# Side-chain preferences of an antibody Fv against a Lactobacillales PPC domain protein

## The starting design and its pose

The starting design is an antibody Fv modelled against a PPC domain-containing protein from Lactobacillales, where it lies across several strands, a helix and an adjoining loop. All structures and outcomes described here come from computational prediction, and none has been measured.

Target sequence: MFYEKVGNDYLLRVEKNEEVLNSIQRLCQKEHIFSATFQGIGACDDVIISTYIPEKNDFVNHEKTGMLEMVSLMGNVRLKDNQFDQHAHASFSFLEDGKVNVLAGHLAKARISYTAEIRLTPINEKVTLTFDEKTGIDVWNLKQHL

Starting design: VH: QVQLQESGPGLVKPSETLSLTCTVSGFSVSGQELHWVRQAPGKGLEWLGVIRSSGDTYYNTPFTSRLTISVDTSKNQFSLKLSSVTAADTAVYYCARAGLGDLDHWGQGTLVTVSS VL: EIVLTQSPDFQSVTPKEKVTITCRASQSVKTFLHWYQQKPDQSPKLLIKHANVLASGIPSRFSGSGSGTDFTLTINSLEAEDAATYYCQQYNFLPWTFGQGTKLEIK

A model of the two together, with the target as the first chain:
């Protein structure tokens, strides 16, 4: 991948056959970024979306291959148990039987078929997670409550 | 058809450098995630490291000082060098290609014995 | 380093039975876990990818489930050709790690 720091932001161009989330991780490791937000678009040929199934208390992965447009990518980088962690959602459009379809949800993996263009904005402080008993998931550990 | 094939000497003396080549066909090594994995006789699988065409590498912790993985795009090959070998480095060595983080294509493996 | 612990280490099974193999990670690997099959004197073969996605050409009697730290490989009706060693592998964290293996033999 190619990247450049522009002001406080990083611009990324993810190349063919590279995986999007791994590319973001490599940048964060190289540039010592512990927390960030990111968004982008691209073209993919193999993607995995995860969905949480409450009655199973488990995730189910949905793989889609072929010509896919990554219409949206949004996510954040934080620390979980003092380790690199990221959380992303994405939407993909594809043509199937002459109809445009959409697959969207929690992004597990996306392989680039042409290019992806991503803006990553560092957060100046380390953002950590805390377990939220009310929802049963890890959430941003933030101090102020309104 | 995607194929990977390991080649190199089957016997290496202690303290010398183990050198293996993986020749690939059905794809270009450029822009690919390429891995080395080994298996000592009667033991489990051990991940050694990865290289991309950009030259980015990551080596498993025990090997960071001894392991070099490199790519030759002109020959459509990638290679492994493991320096200062001991009997503990006796294993079947596999080269593999990653799909989407999965090792979906493996070479046949080559046995390397470290012995005097 | 993420340690993957498989259970059992060895199992002798009867054809047509349901077989369950487990893999436990020392910390969460989300859904980033694969299963491989290795027959004697052969290279490993990708069986299940991303916890629950069947790899290309793999029979539907194989399935995977789990997320976080606990994962399961299931063979719903064992066939004689399924005698092999099975490995889980995590890819959430570098370095990538494998479980110690589970050997299945046919009675």
């Amino acid at each position: 991948m190619f990247y450049e720091k522009v002001g406080n932001d990083y611009l990324l161009r993810v190349e063919k056959n590279e995986e999007v989330l791994n590319s973001i991780q490599r940048l964060c490791q190289k540039e010592h970024i512990f927390s960030a937000t990111f968004q982008g678009i691209g073209a993919c040929d193999d993607v995995i979306i995860s969905t949480y199934i409450p009655e199973k208390n488990d995730f189910v992965n949905h793989e889609k291959t072929g010509m896919l447009e990554m219409v949206s990518l949004m996510g954040n980088v934080r620390l979980k148990d003092n380790q690199f962690d990221q959380h992303a959602h994405a939407s993909f459009s594809f043509l199937e039987d002459g109809k445009v379809n959409v697959l969207a949800g929690h992004l597990a993996k996306a392989r680039i078929s042409y290019t992806a263009e991503i803006r990553l904005t560092p957060i100046n402080e380390k953002v950590t997670l805390t377990f939220d008993e009310k929802t049963g998931i890890d959430v941003w550990n933030l101090k102020q409550h309104l | 058809q995607v194929q990977l094939q390991e080649s190199g000497p089957g016997l290496v003396k202690p303290s010398e450098t183990l050198s293996l080549t993986c020749t690939v066909s059905g794809f270009s090594v450029s822009g690919q995630e390429l891995h080395w994995v080994r298996q000592a006789p009667g033991k489990g699988l051990e991940w050694l490291g990865v290289i991309r065409s950009s030259g980015d590498t990551y080596y498993n912790t025990p090997f960071t000082s001894r392991l070099t993985i490199s790519v030759d795009t002109s020959k459509n090959q990638f290679s492994l060098k493991l320096s200062s070998v001991t009997a503990a480095d006796t294993a079947v060595y596999y080269c593999a290609r990653a799909g989407l983080g999965d090792l979906d294509h493996w070479g046949q493996g080559t046995l390397v014995t470290v012995s005097s | 380093e993420i340690v993957l612990t498989q259970s059992p280490d060895f199992q002798s099974v009867t054809p047509k039975e349901k077989v369950t193999i487990t893999c436990r990670a020392s910390q969460s690997v989300k859904t980033f876990l694969h299963w491989y099959q290795q027959k004697p004197d052969q290279s490993p073969k990708l069986l299940i990818k991303h916890a629950n996605v069947l790899a290309s050409g793999i029979p539907s009697r194989f399935s995977g489930s789990g997320s976080g730290t606990d994962f399961t490989l299931t063979i719903n009706s064992l066939e004689a050709e399924d005698a092999a060693t099975y490995y889980c592998q995590q890819y959430n964290f570098l370095p990538w790690t494998f479980g110690q293996g589970t050997k299945l033999e046919i009675k």

Binder residues carry the prefix H: or L: for the heavy or light chain, and target residues carry none. Numbering is sequential along each chain and follows no antibody scheme.

The light chain covers the strand residues from Asp58 to Glu63 and also reaches Asp85, Gln86, Ala108 and Lys109. In the heavy chain, CDR-H3 rests on the strands around Ile48, CDR-H2 faces the helix at Arg26, and CDR-H1 lies beside the loop at Asn17. Each trial applies one or more swaps to the incumbent, the best design so far, and is compared with it.

## The CDR-H1 edge and CDR-H3

Trial 1 combines H:Q32D and H:L100F. H:Gln32 only grazes Asn17, whereas H:Leu100 packs against Glu19, Asp46, Ile48, Lys109 and Arg111. In silico, the pair should sharply lower affinity for the target. The variant has no reliable pose. Either the added charge or the larger ring could be responsible, and this trial cannot separate them.

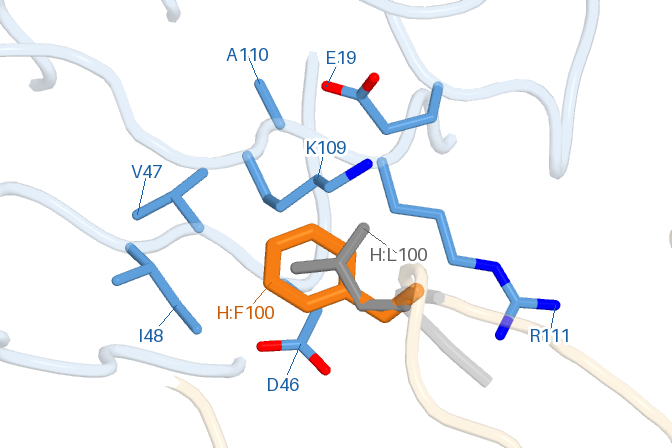
H:L100F among Glu19, Asp46, Ile48, Lys109 and Arg111, with the old side chain in gray, the new one in orange and target residues in blue. Here and below, any dashes link polar atoms that lie close in one sampled model; some don't hold up in repeat predictions, and the text doesn't count them.

Trial 2 makes the swap H:E33H in CDR-H1, where H:Glu33 has no persistent contact with the target. With histidine in place, predicted binding falls steeply. The pose becomes uncertain, and direct contacts do not explain the loss. The glutamate may contribute through longer-range electrostatics or by supporting the neighbouring loops.

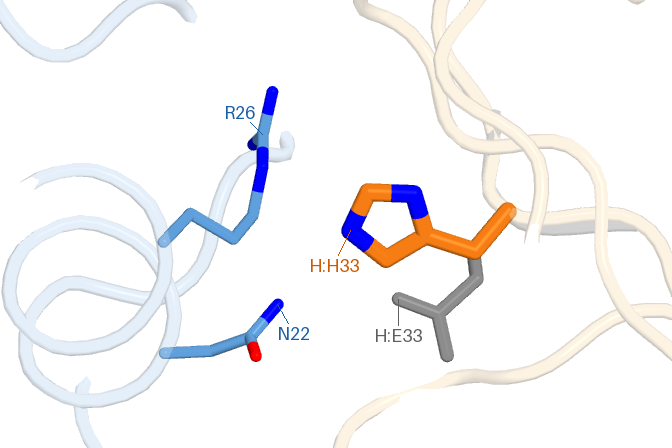
H:E33H, overlaid on the incumbent's pose, with Asn22 and Arg26.

Trial 3 introduces H:S30K at another CDR-H1 position without a stable target partner. On this prediction, the swap would make binding much weaker. No dependable pose emerges, and the contacts offer no reason why a long, positive side chain is so costly here.

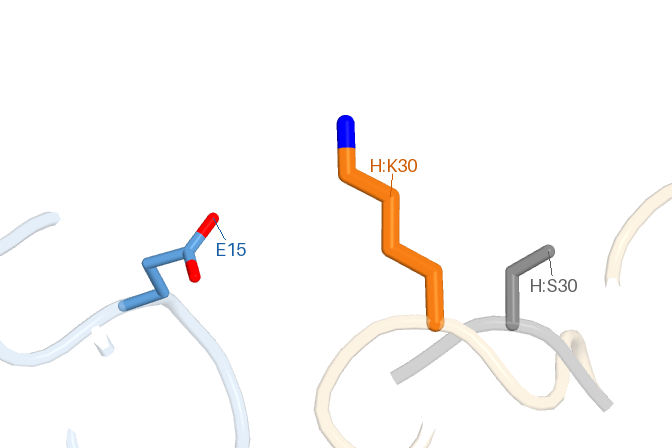
H:S30K shown with the target's Glu15.

## CDR-L2 and CDR-H3 against the strands

Trial 4 tests L:N52L in CDR-L2. L:Asn52 rests against Asn61 and hydrogen-bonds to its backbone. The predicted change in binding is a decrease. The variant cannot be placed with confidence, but leucine, though similar in size, has no polar group, so loss of the hydrogen bond is a likely cause.

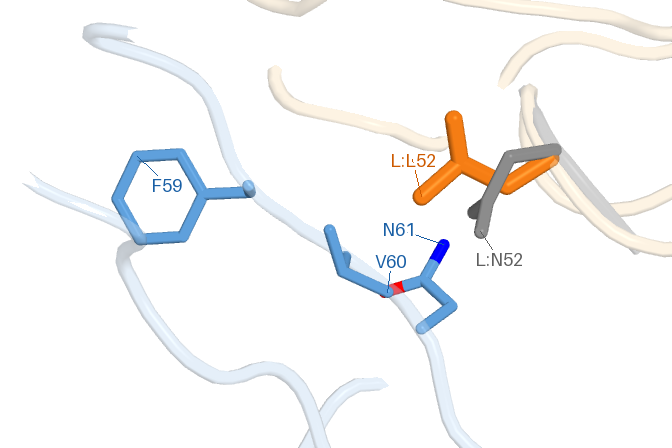
L:N52L, overlaid on the incumbent's pose, with Phe59, Val60 and Asn61.

Trial 5 adds a methyl group to CDR-H3 through H:G99A, at a glycine that just brushes Arg111. In silico, this swap should greatly reduce affinity. The model settles on no clear pose. Glycine permits backbone angles and close approaches that other residues disfavour, and the loop may rely on these to position H:Leu100.

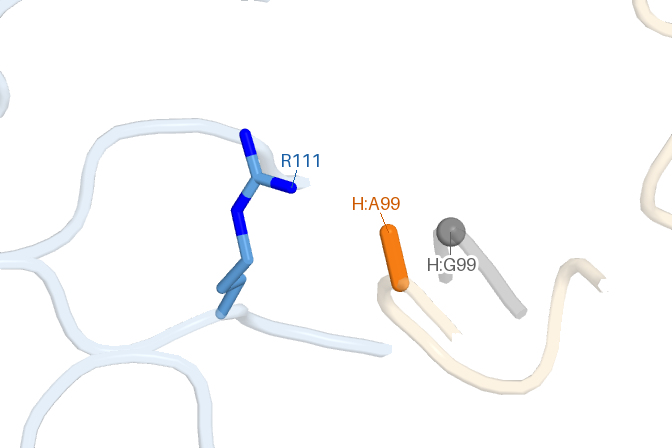
H:G99A shown with Arg111.

Trial 6 returns to L:Asn52 and its hydrogen bond to the Asn61 backbone, now with L:N52D. With aspartate in place, modelled binding falls markedly, and no trustworthy pose remains. Aspartate keeps the shape of asparagine but exchanges its hydrogen-bond donor for a negative charge. Together with trial 4, this suggests that the site prefers a neutral amide.

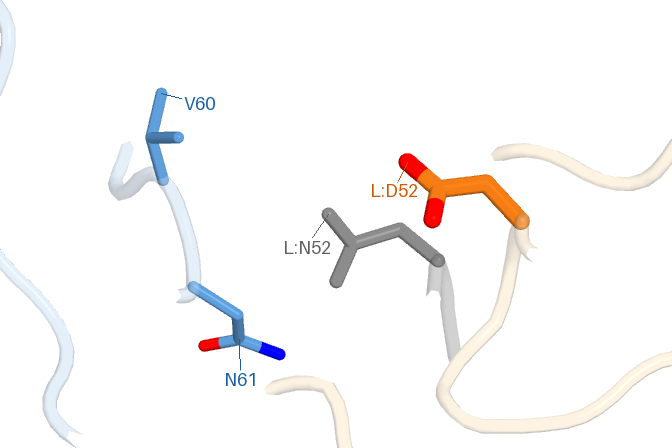
L:N52D shown with Val60 and Asn61.

Trial 7 makes the swap L:H50Y. L:His50 lies against Ile48 and Asn61, and its backbone hydrogen-bonds to Asn61. On this prediction, tyrosine would make binding far weaker. The new contacts cannot be assigned reliably. Since tyrosine could in principle keep a backbone bond, a poor fit of its longer ring is the likelier explanation.

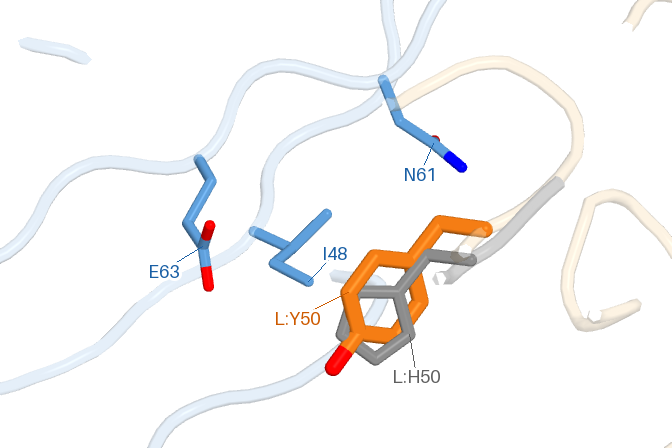
L:H50Y shown with Ile48, Asn61 and Glu63.

## Around Asn17 and Asn61

Trial 8 applies H:Q32E to the glutamine that lightly touches Asn17. The computed effect on binding is a large decrease, with the pose left unresolved. So slight a contact does not account for this. Glutamate nearly matches glutamine in shape, which points to the negative charge, a reading also compatible with the aspartate in trial 1.

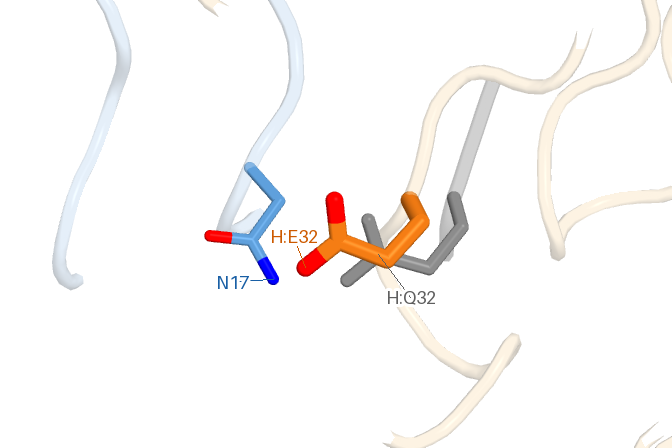
H:Q32E shown with Asn17.

Trial 9 pairs H:G31L with L:V53D. H:Gly31 makes marginal contact with Asn17, and L:Val53 sits against Asn61. In silico, the two swaps should lower affinity substantially. No credible pose is obtained. Leucine may distort CDR-H1, or aspartate may be costly to desolvate at a packing position, but neither swap is tested alone.

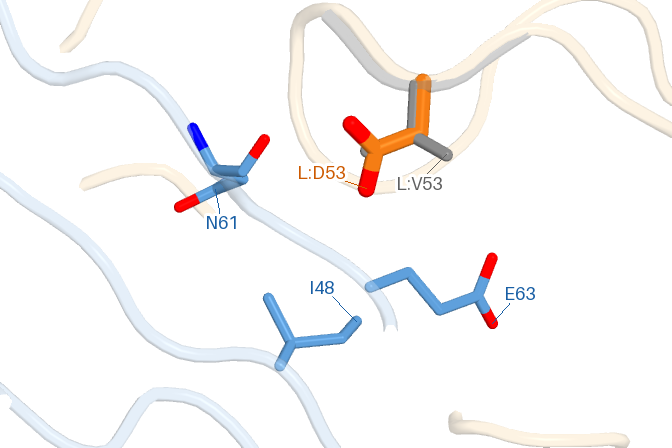
L:V53D, overlaid on the incumbent's pose, with Ile48, Asn61 and Glu63.

## CDR-H2 and the helix at Arg26

Trial 10 combines H:D56A and L:T31S. H:Asp56 forms a salt bridge with Arg26, while L:Thr31 in CDR-L1 leans on Phe59 and hydrogen-bonds to Asn61. With both swaps in place, predicted binding drops sharply and the pose is uncertain. Alanine cannot form the salt bridge, and serine lacks threonine's methyl group, so either could contribute. The starting design remains the incumbent.

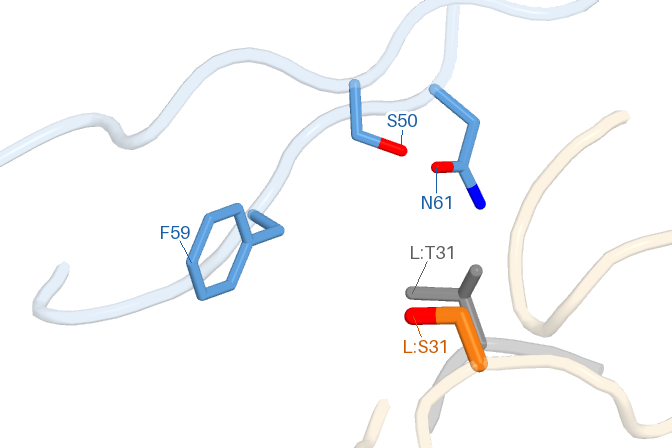
L:T31S shown with Ser50, Phe59 and Asn61.

Trial 11 tests H:R52E. H:Arg52 packs against Arg26, with their positive charges close together. On this prediction, the swap would make binding much stronger. H:Glu52 forms a salt bridge with Arg26, and H:Tyr58 now packs against and hydrogen-bonds to the same arginine, although L:Thr31 loses its contact with Phe59. The gain probably comes from turning repulsion into attraction. The variant becomes the incumbent.

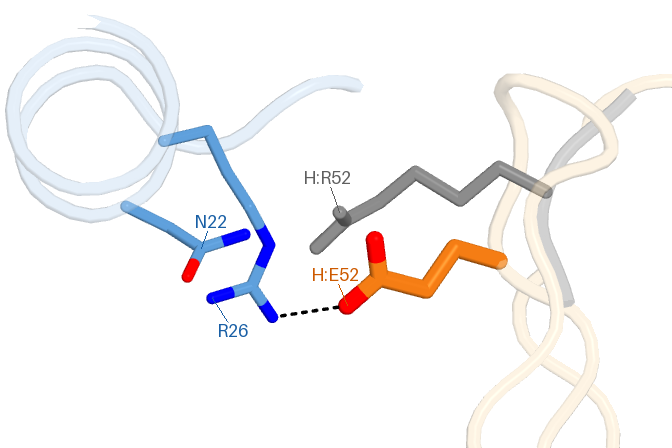
H:R52E shown with Asn22 and Arg26.

## The CDR3 loops at Lys109 and Arg111

Trial 12 introduces H:G99P at the glycine that skims Arg111. The expected change in binding is a decrease. Proline touches Arg111 just as lightly, while L:Thr31 regains Phe59 and L:Phe32 loses its packing against Lys109. As with alanine, the loop may need glycine's freedom or small size. The two swaps are made on different incumbents, so their penalties are not directly comparable.

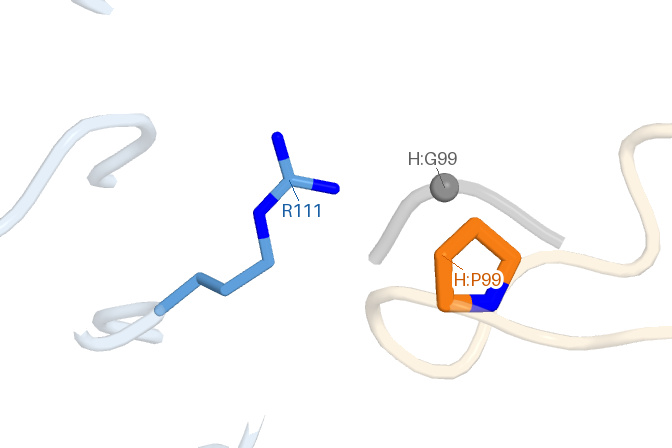
H:G99P shown with Arg111.

Trial 13 makes the swap L:Y91D in CDR-L3, where L:Tyr91 lies against Lys109. In silico, it should raise affinity for the target. L:Asp91 forms a salt bridge with Lys109, and L:His50 now also packs against that lysine. Pairing the charge appears to be worth more than the aromatic contact it replaces. L:Y91D is carried forward with H:R52E.

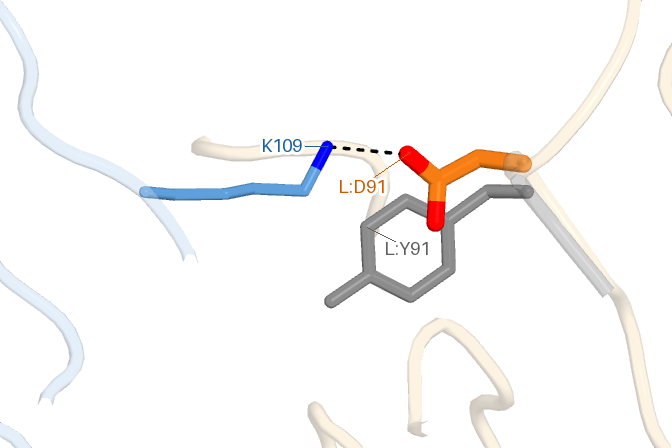
L:Y91D shown with Lys109.

Trial 14 tests H:L100F alone. In this incumbent, H:Leu100 contacts Glu19, Asp46, Lys109 and Arg111. With phenylalanine in place, computed binding falls steeply. The new residue keeps those partners, adds Ile48 and Ala110, and hydrogen-bonds through its backbone to Lys109, while a bond from the H:Gly31 backbone to Asn17 is lost. Broader contact therefore need not mean a better fit. The rigid ring may crowd this largely charged patch and displace CDR-H1.

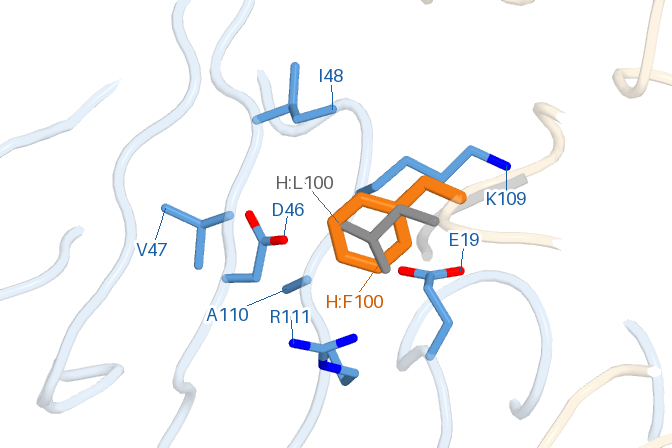
H:L100F shown with Glu19, Asp46, Ile48, Lys109, Ala110 and Arg111.

## The strand and helix contacts of CDR-L2, CDR-H2 and CDR-H3

Trial 15 combines L:N52Q and L:V53L. L:Asn52 now touches Val60 as well as Asn61 and still bonds to the Asn61 backbone, and L:Val53 rests on Asn61. The predicted change in binding is an increase. L:Gln52 and L:Leu53 keep the same partners, so the contacts alone do not explain it. Each swap lengthens a side chain while preserving its chemistry, which may improve the fit, but neither can be credited separately. Both enter the incumbent.

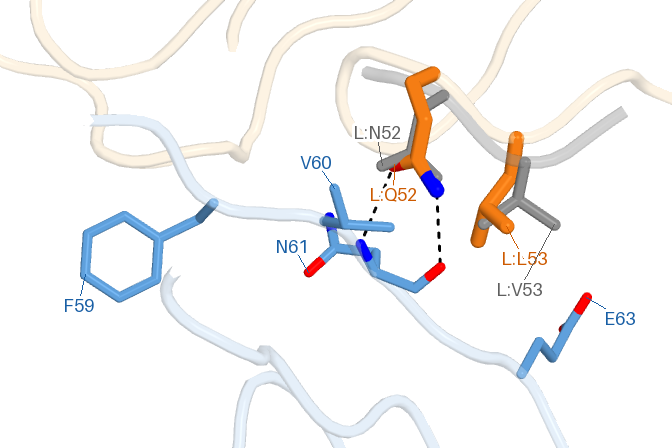
L:N52Q and L:V53L shown with Phe59, Val60, Asn61 and Glu63.

Trial 16 pairs H:E52D with H:L100F. H:Glu52 hydrogen-bonds to Asn22 and bridges to Arg26, and H:Leu100 here packs against Asp46, Ile48 and Lys109. Modelled binding shows a large decrease. H:Asp52 holds no lasting target contact, and H:Tyr58 loses its hold on Arg26, while H:Phe100 makes the same contacts as in trial 14. Aspartate is probably too short to reach the helix. Its share of the loss is unknown, because phenylalanine alone is already strongly unfavourable.

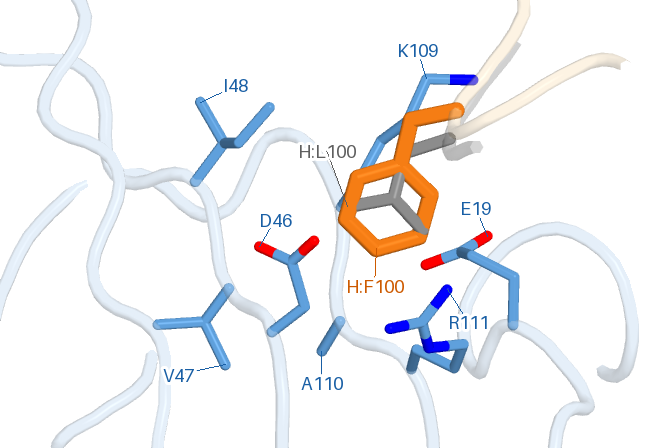
H:L100F in trial 16, shown with Glu19, Asp46, Ile48, Lys109, Ala110 and Arg111.

## The interface as a whole

The best design of the series is that of trial 15, which carries H:R52E, L:N52Q, L:V53L and L:Y91D. It is predicted to bind far better than the starting design, and its interface is modelled with confidence.

Final design: VH: QVQLQESGPGLVKPSETLSLTCTVSGFSVSGQELHWVRQAPGKGLEWLGVIESSGDTYYNTPFTSRLTISVDTSKNQFSLKLSSVTAADTAVYYCARAGLGDLDHWGQGTLVTVSS VL: EIVLTQSPDFQSVTPKEKVTITCRASQSVKTFLHWYQQKPDQSPKLLIKHAQLLASGIPSRFSGSGSGTDFTLTINSLEAEDAATYYCQQDNFLPWTFGQGTKLEIK

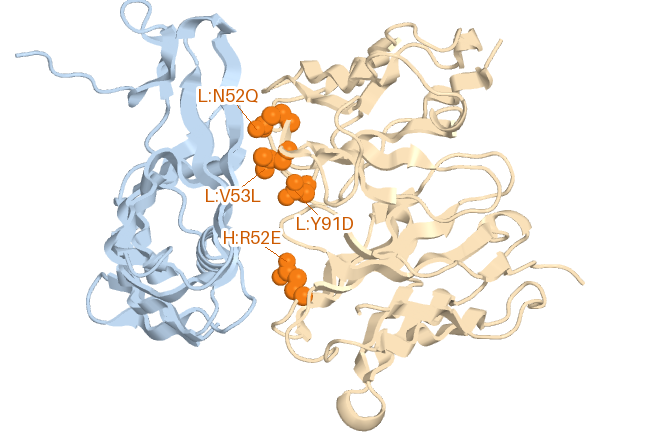
The whole final complex, with the target in pale blue, the binder in pale orange and side chains that differ from the start as orange spheres.

The predictions favour acidic partners for the target's Arg26 and Lys109. The largest gain comes from H:Glu52, which is long enough to reach Arg26 and Asn22 and is supported by H:Tyr58. L:Asp91 pairs with Lys109, against which L:Phe32, L:His50 and H:Leu100 also pack.

Around Asn61, they favour L:His50, a neutral amide at L:52 and an aliphatic side chain at L:53, with glutamine and leucine the best combination tried and L:Thr31 supplying a further hydrogen bond. The modelled interface also includes salt bridges from L:Lys30 to Asp85 and from L:Lys49 to Glu63, and hydrogen bonds from L:Gly66 and L:Ser67 to Asp58, although no trial tests these.

The predictions disfavour a positive residue at H:52, phenylalanine at H:100, tyrosine at L:50, and leucine or aspartate at L:52. They also favour keeping H:Gly99 and the CDR-H1 residues H:Ser30, H:Gln32 and H:Glu33, where every swap tried lowers expected binding despite little or no direct contact with the target.